# Side-chain changes in a minibinder against a tail fiber assembly protein

Target, tail fiber assembly protein: MARYAYFDKQVKAVLGWIDTVAYGYTEDPTKAFPADQMLPITDDADWHANDGQQWYVVDGALTKTEPTQETPSSTT

Starting minibinder: GRKRLRAIIRNKDKTKRETFKATFIYVVEKYGEIVRKIRTVTINPLKTETVYVIIDGVKPGDVVKPAANIVAKSLSAKVEHTLAVENDNN

This is the structural model for those sequences.
Amino acid sequence: MARYAYFDKQVKAVLGWIDTVAYGYTEDPTKAFPADQMLPITDDADWHANDGQQWYVVDGALTKTEPTQETPSSTT
Amino acid sequence: GRKRLRAIIRNKDKTKRETFKATFIYVVEKYGEIVRKIRTVTINPLKTETVYVIIDGVKPGDVVKPAANIVAKSLSAKVEHTLAVENDNN
């Protein structure tokens, strides 16, 4: 049983909150979603699936502050 | 048939009609591709709306892993949602 925030690689915006129990996952979601775009949520205080706000993942931490991008190009 | 994501989204604000941008993410395990779909829904106070996203190219036994992110236009909005994958019976 695990919860995750799946976030965009480039802009860091959370694209989907994953509750493996609520969504009926039978396998580790990191088999379907890239592990480097998955933030495990172990504290209920970090579970923001229902607050109606856009969250971002920066340096392994959730933030409501959109990260600054100086040169918006694809990461390669 | 097909499969579909079914999202039930509730506006928890007692007085304010709110527009939500719902981002849906899914992976059909046999394909492995991450698919993004966006839906916009406007919901009266304390009401719910059901939102469907059709998943083509799948059989009833195919495994689909879903996720959602629901964002309101106002910063004070409160939301509640459920998300499920189901067979789409035409």

All structures here are computer models, and every effect on binding is predicted from them, not measured.

## P66F + I70F

Following P66F + I70F, predicted binding is essentially unaltered, so the starting design remains the baseline. Like the proline it replaces, binder Phe66 lies against target Tyr23 and Tyr25 and makes a backbone hydrogen bond to Tyr25. Binder position 70 only grazes target Gly52 and Gln53 with either side chain, so neither new ring finds a new partner.

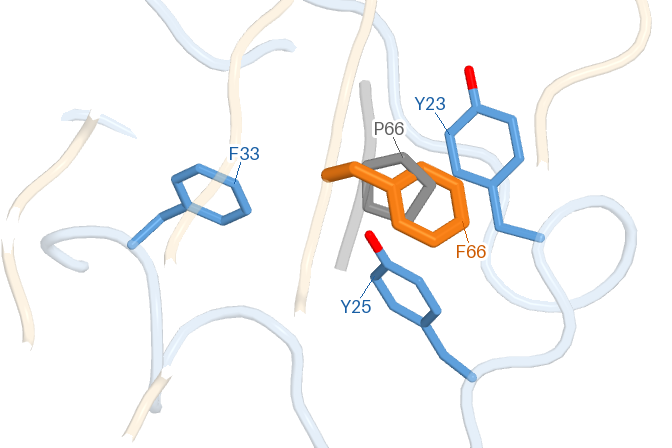
P66F beside target Tyr23, Tyr25 and Phe33, with the old side chain in gray, the new one in orange and target residues in blue. Throughout, dashed lines are the polar contacts of just the one model drawn; the text counts only contacts that most of the models share.

## V27K

The V27K variant is predicted to bind about as strongly as the baseline and is not kept. Binder Val27 touches target Ala32 and Phe33. Lysine gives up Phe33 but hydrogen-bonds to the Ala32 backbone, while binder Lys65 picks up contact with Phe33. These shifts may cancel.

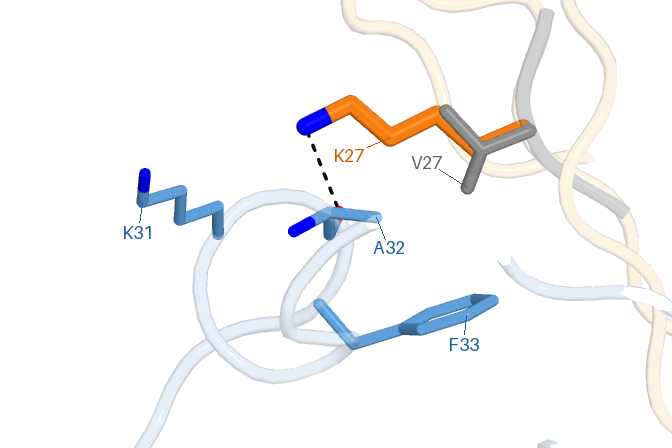
V27K near target Lys31, Ala32 and Phe33.

## I25W + P66F

Taken as a pair, I25W + P66F appears to disfavor binding in the model and is set aside. Binder Trp25 meets target Tyr6, Leu15 and Phe33, as isoleucine does, and adds a hydrogen bond to the Leu15 backbone. However, binder Ile34 loses target Tyr6, and binder Arg36 loses both target Leu15 and its salt bridge to target Asp8. Since position 66 keeps its partners, crowding by the large indole is a plausible cause, though it is not isolated.

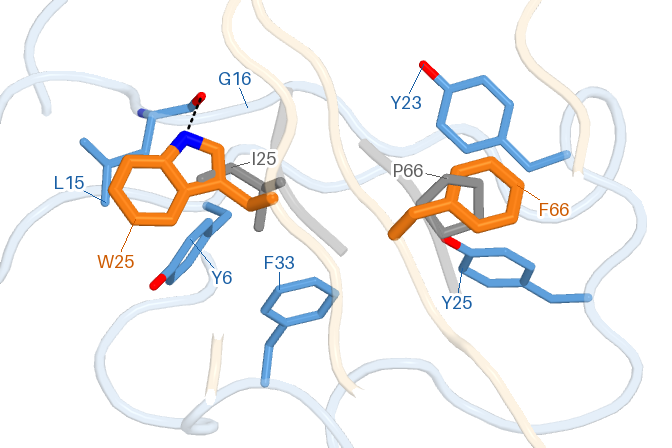
I25W + P66F among target Tyr6, Leu15, Tyr23, Tyr25 and Phe33.

## K65M

As a result of K65M, a great deal of predicted affinity is gained, and this variant becomes the baseline. Binder Lys65 rests on target Tyr25 and forms a salt bridge with target Glu27. Methionine keeps Tyr25, gives up the bridge and reaches target Ala32. Partly burying a charge is costly because it must shed water, so an uncharged chain probably suits this aromatic and aliphatic patch better.

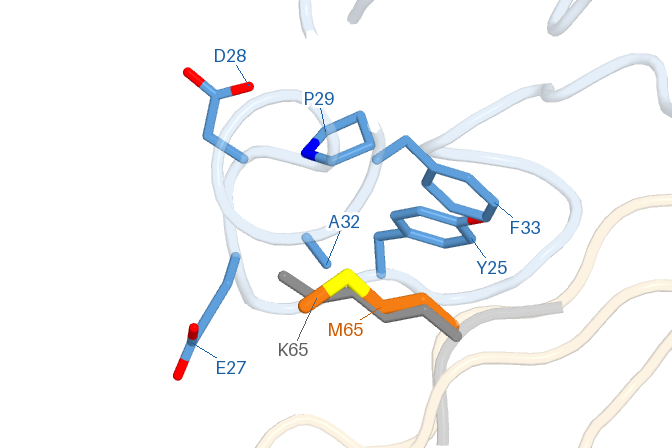
K65M beside target Tyr25, Glu27, Ala32 and Phe33.

## D56K + M65F

Judged against the baseline, the modelled hold of D56K + M65F is neither firmer nor looser, so neither change is kept. Binder position 56 makes no lasting contact with the target in either form. Binder Phe65 retains target Tyr25 and Ala32 and adds Glu27 and Pro29. The site seems to accept a ring, but touching more residues need not bring a gain.

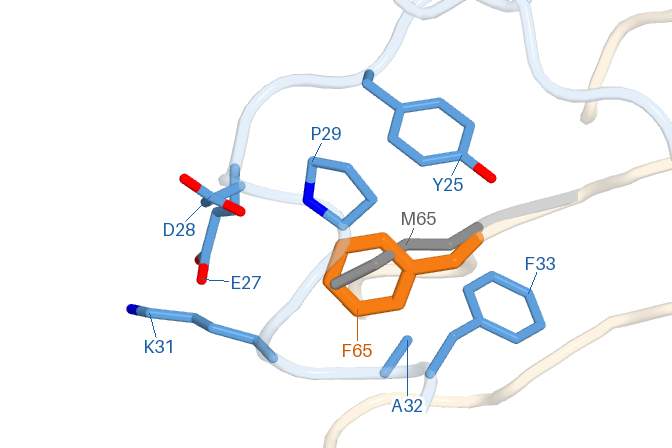
M65F with target Tyr25, Glu27, Pro29 and Ala32.

## I25L + V71I

Following I25L + V71I, predicted binding is enhanced, and both changes join Met65 in the baseline. These strand positions keep their partners: binder Leu25 sits against target Tyr6, Leu15 and Phe33, and binder Ile71 against target Gln53 and Gln54. Binder Pro66 also regains a contact with target Tyr23 that disappears with K65M. Leucine's different branching or isoleucine's extra carbon may improve the fit, but the credit cannot be divided.

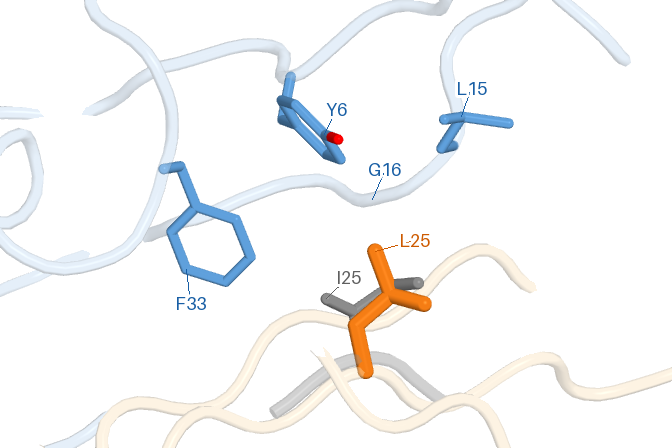
I25L against target Tyr6, Leu15 and Phe33.

## L75S + L83F

The L75S + L83F variant is expected to bind far less strongly and is dropped. In a binder loop, Ser75 preserves the backbone hydrogen bond to target Gln53, and binder Phe83 leans on target Tyr23 as leucine does. Elsewhere, binder Val79 loses its backbone pairing with target Asn50, and binder Val63 leaves target Glu27. A shift of the strand carrying positions 79 and 83 could explain the loss, though either change might cause it.

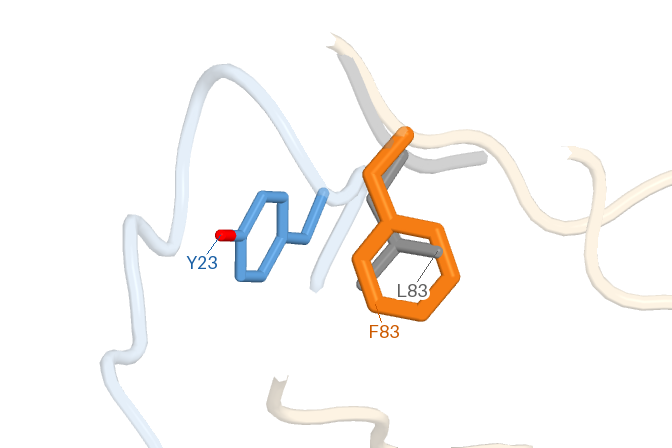
L83F next to target Tyr23.

## I71L + E80D

Taken together, I71L + E80D appears binding-neutral in the prediction, and the baseline stands. Binder Leu71 covers target Gln53 and Gln54 just as isoleucine does. The acid at binder position 80 only brushes target Asn50, whether long or short. Both changes conserve the chemistry, which fits the outcome.

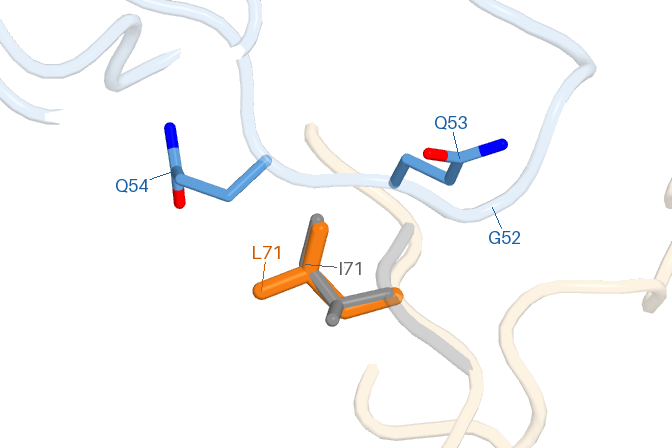
I71L alongside target Gly52, Gln53 and Gln54.

## E29A + A68G

As a result of E29A + A68G, predicted affinity is lost, and the pair is not kept. Binder Ala29 removes a negative charge near target Glu27, but also most of the contact with it. Binder Gly68 still pairs with the backbone of target Trp17, while its neighbor Asn69 loses a hydrogen bond to target Gln54. Glycine may loosen the strand, or the lost packing may outweigh any relief from repulsion.

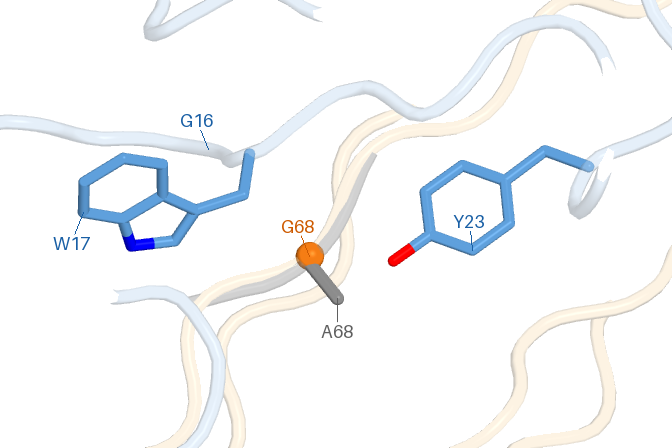
A68G near target Gly16, Trp17 and Tyr23.

## P66M + A72L

Compared with the baseline, P66M + A72L has a far looser computed hold on the target and is discarded. Binder Met66 keeps target Tyr23 and Tyr25, and binder Leu72 keeps its packing and backbone bond with target Gly52. Further along, backbone hydrogen bonds vanish between binder Leu75 and target Gln53 and between binder Val79 and target Asn50. Leucine's bulk may displace the following loop, although a role for Met66 cannot be excluded.

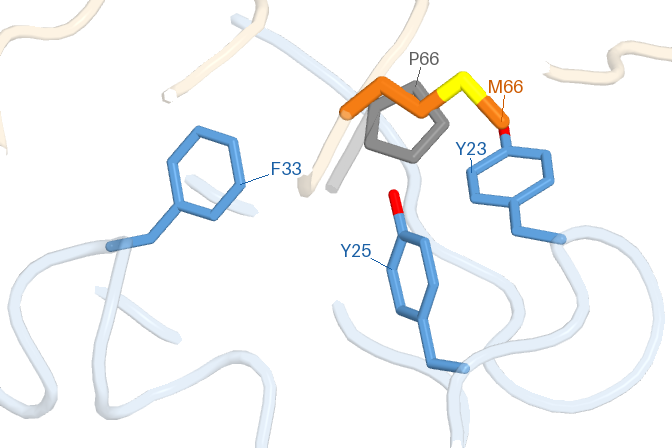
P66M beside target Tyr23, Tyr25 and Phe33.

## L75T

Following L75T, modelled binding is about the same, and leucine stays. Binder position 75 bonds to target Gln53 through its backbone, which threonine does too. Binder Val63 loses target Glu27 without evident cost, suggesting that neither this contact nor the leucine side chain is essential.

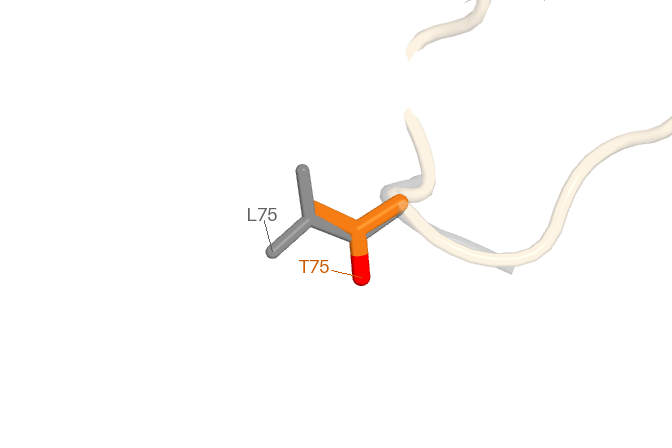
L75T, with no target residue near enough to be drawn.

## E80S

The E80S variant is predicted to bind as strongly as the baseline and is not adopted. Glutamate and serine at binder position 80 both merely skim target Asn50, and no other contact changes. The charge here seems dispensable.

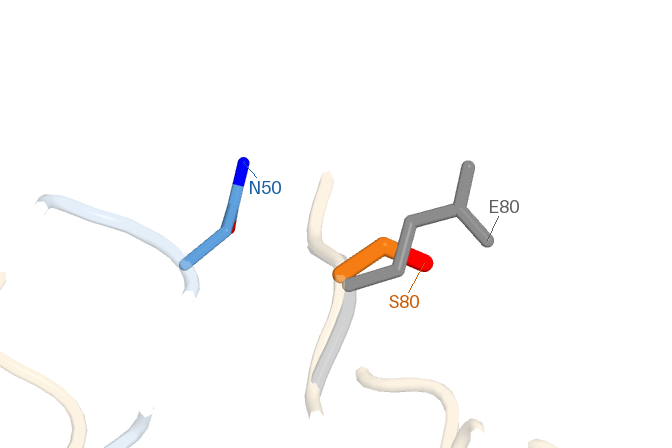
E80S near target Asn50.

## H81Q

Taken on its own, H81Q is predicted to disfavor binding, so histidine stays. Binder His81 hydrogen-bonds through its side chain to target Tyr23 and Asn50, whereas glutamine retains only a backbone bond to Asn50. Both residues are polar, but the rigid imidazole probably holds its nitrogens where they can bridge these separate parts of the target.

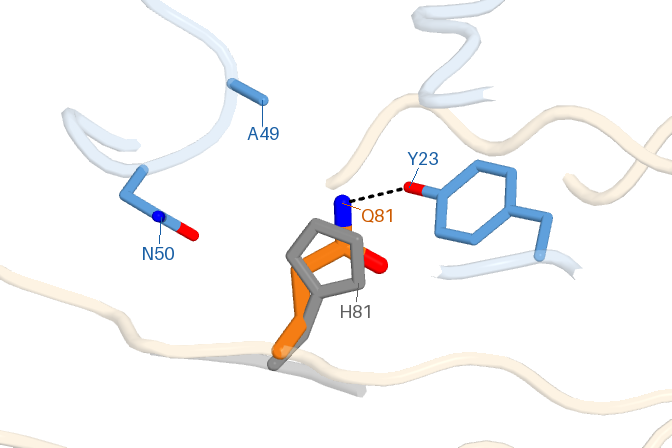
H81Q with target Tyr23, Ala49 and Asn50.

## A68V + A72N

With A68V + A72N, predicted affinity is neither gained nor lost, and the baseline is unchanged. Binder Val68 and Asn72 maintain the backbone pairing with target Trp17 and Gly52, respectively, though the packing against Gly52 goes. As in P66M + A72L, binder Leu75 loses its bond to target Gln53. Here, however, binder Val79 stays paired with target Asn50, which suggests that this is the more important bond.

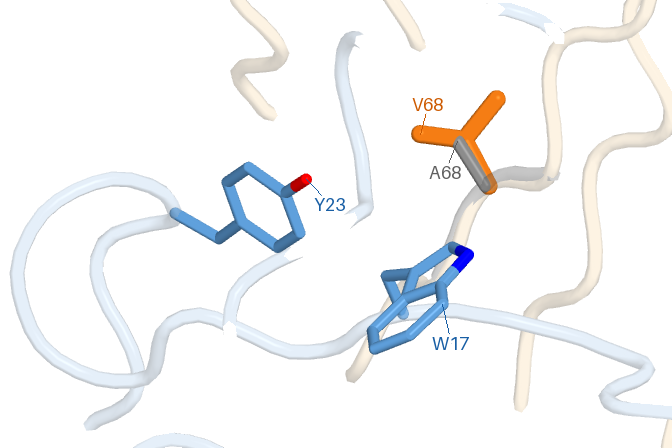
A68V next to target Trp17 and Tyr23.

## M65N + P66V

Judged against the baseline, M65N + P66V has a looser predicted hold and is not carried forward. Binder Asn65 still touches target Tyr25 and Ala32, but offers a polar amide in place of a hydrophobic chain. Binder Val66 keeps the backbone bond to Tyr25 yet no longer rests against that residue, and binder Glu29 and Val63 lose their packing with target Glu27. Poorer nonpolar cover of Tyr25, from either change, is a reasonable explanation.

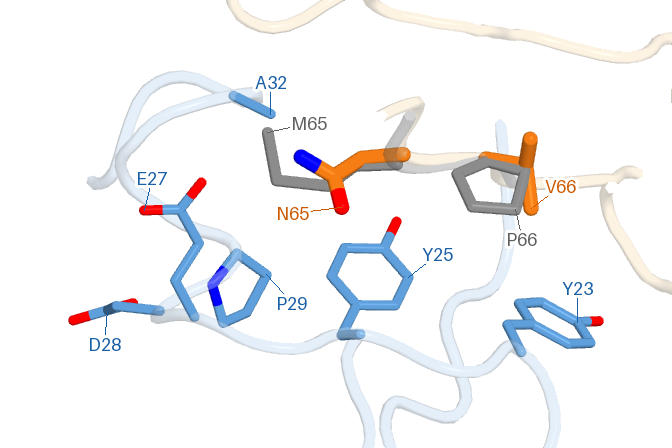
M65N + P66V among target Tyr23, Tyr25, Glu27 and Ala32.

## A68L + L75G

Following A68L + L75G, computed binding is enhanced, and the variant becomes the baseline. Binder Leu68 shows only the backbone pairing with target Trp17 that alanine already makes. Binder Gly75 gives up its bond to target Gln53, but binder Ser76 now touches Gln53 and binder Ala77 pairs with the backbone of target Asp51. Binder His81 also settles against target Tyr23 as binder Pro66 leaves it. Glycine may let the loop reposition, or leucine may steady the strand; neither is tested alone.

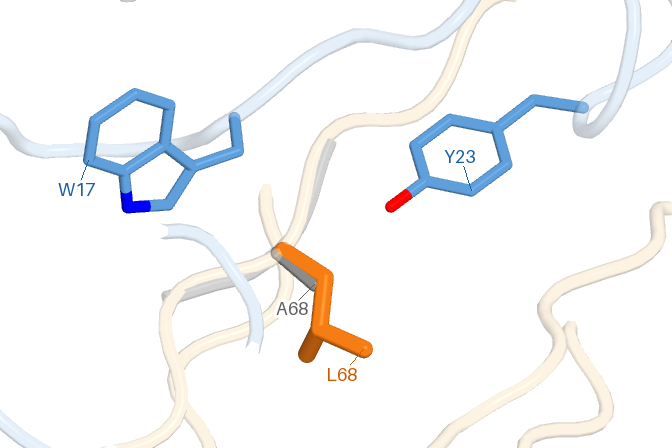
A68L next to target Trp17 and Tyr23.

## The final design and what the target wants

The best design of the series carries I25L + K65M + A68L + V71I + L75G. It is predicted to bind far better than the start, and its interface is modelled with confidence.

Final minibinder: GRKRLRAIIRNKDKTKRETFKATFLYVVEKYGEIVRKIRTVTINPLKTETVYVIIDGVKPGDVVMPALNIIAKSGSAKVEHTLAVENDNN

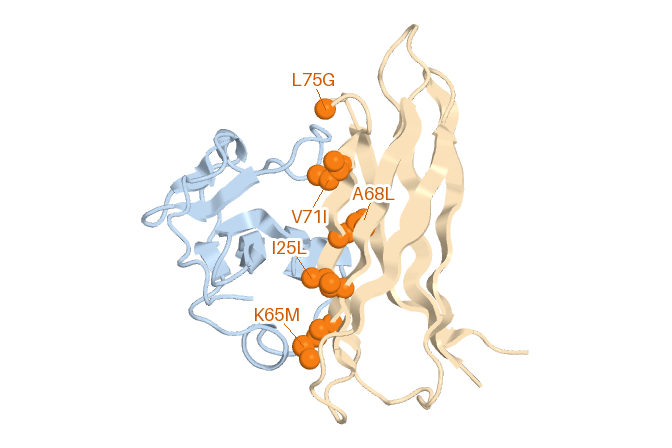
The final complex, with the target in pale blue, the binder in pale orange and side chains that differ from the start as orange spheres.

The predictions favor a binder held by backbone hydrogen bonds, from its positions 66, 68, 72, 77 and 79 to target Tyr25, Trp17, Gly52, Asp51 and Asn50, respectively. Polar side chains add to this framework. Histidine is preferred over glutamine at binder position 81, where it links target Tyr23 and Asn50. Binder Asn69, which is never varied, bonds to target Val14 and Trp17.

Around these bonds, the models favor hydrophobic side chains. Binder position 65 gives the clearest case, with methionine preferred over lysine against target Tyr25 and Ala32, and phenylalanine apparently tolerated. Position 25 suits a medium aliphatic residue against target Tyr6, Leu15 and Phe33, and position 71 accepts isoleucine or leucine over target Gln53 and Gln54. Binder Leu68 and Gly75 are favored as a pair, while position 80 is permissive.

The predictions argue against lysine at binder position 65 and, less certainly because the changes come in pairs, against Trp25, Asn65, Gly68, Leu72 and Phe83. They also caution against disturbing the backbone pairing of binder Val79 with target Asn50, which is missing in both of the largest predicted losses.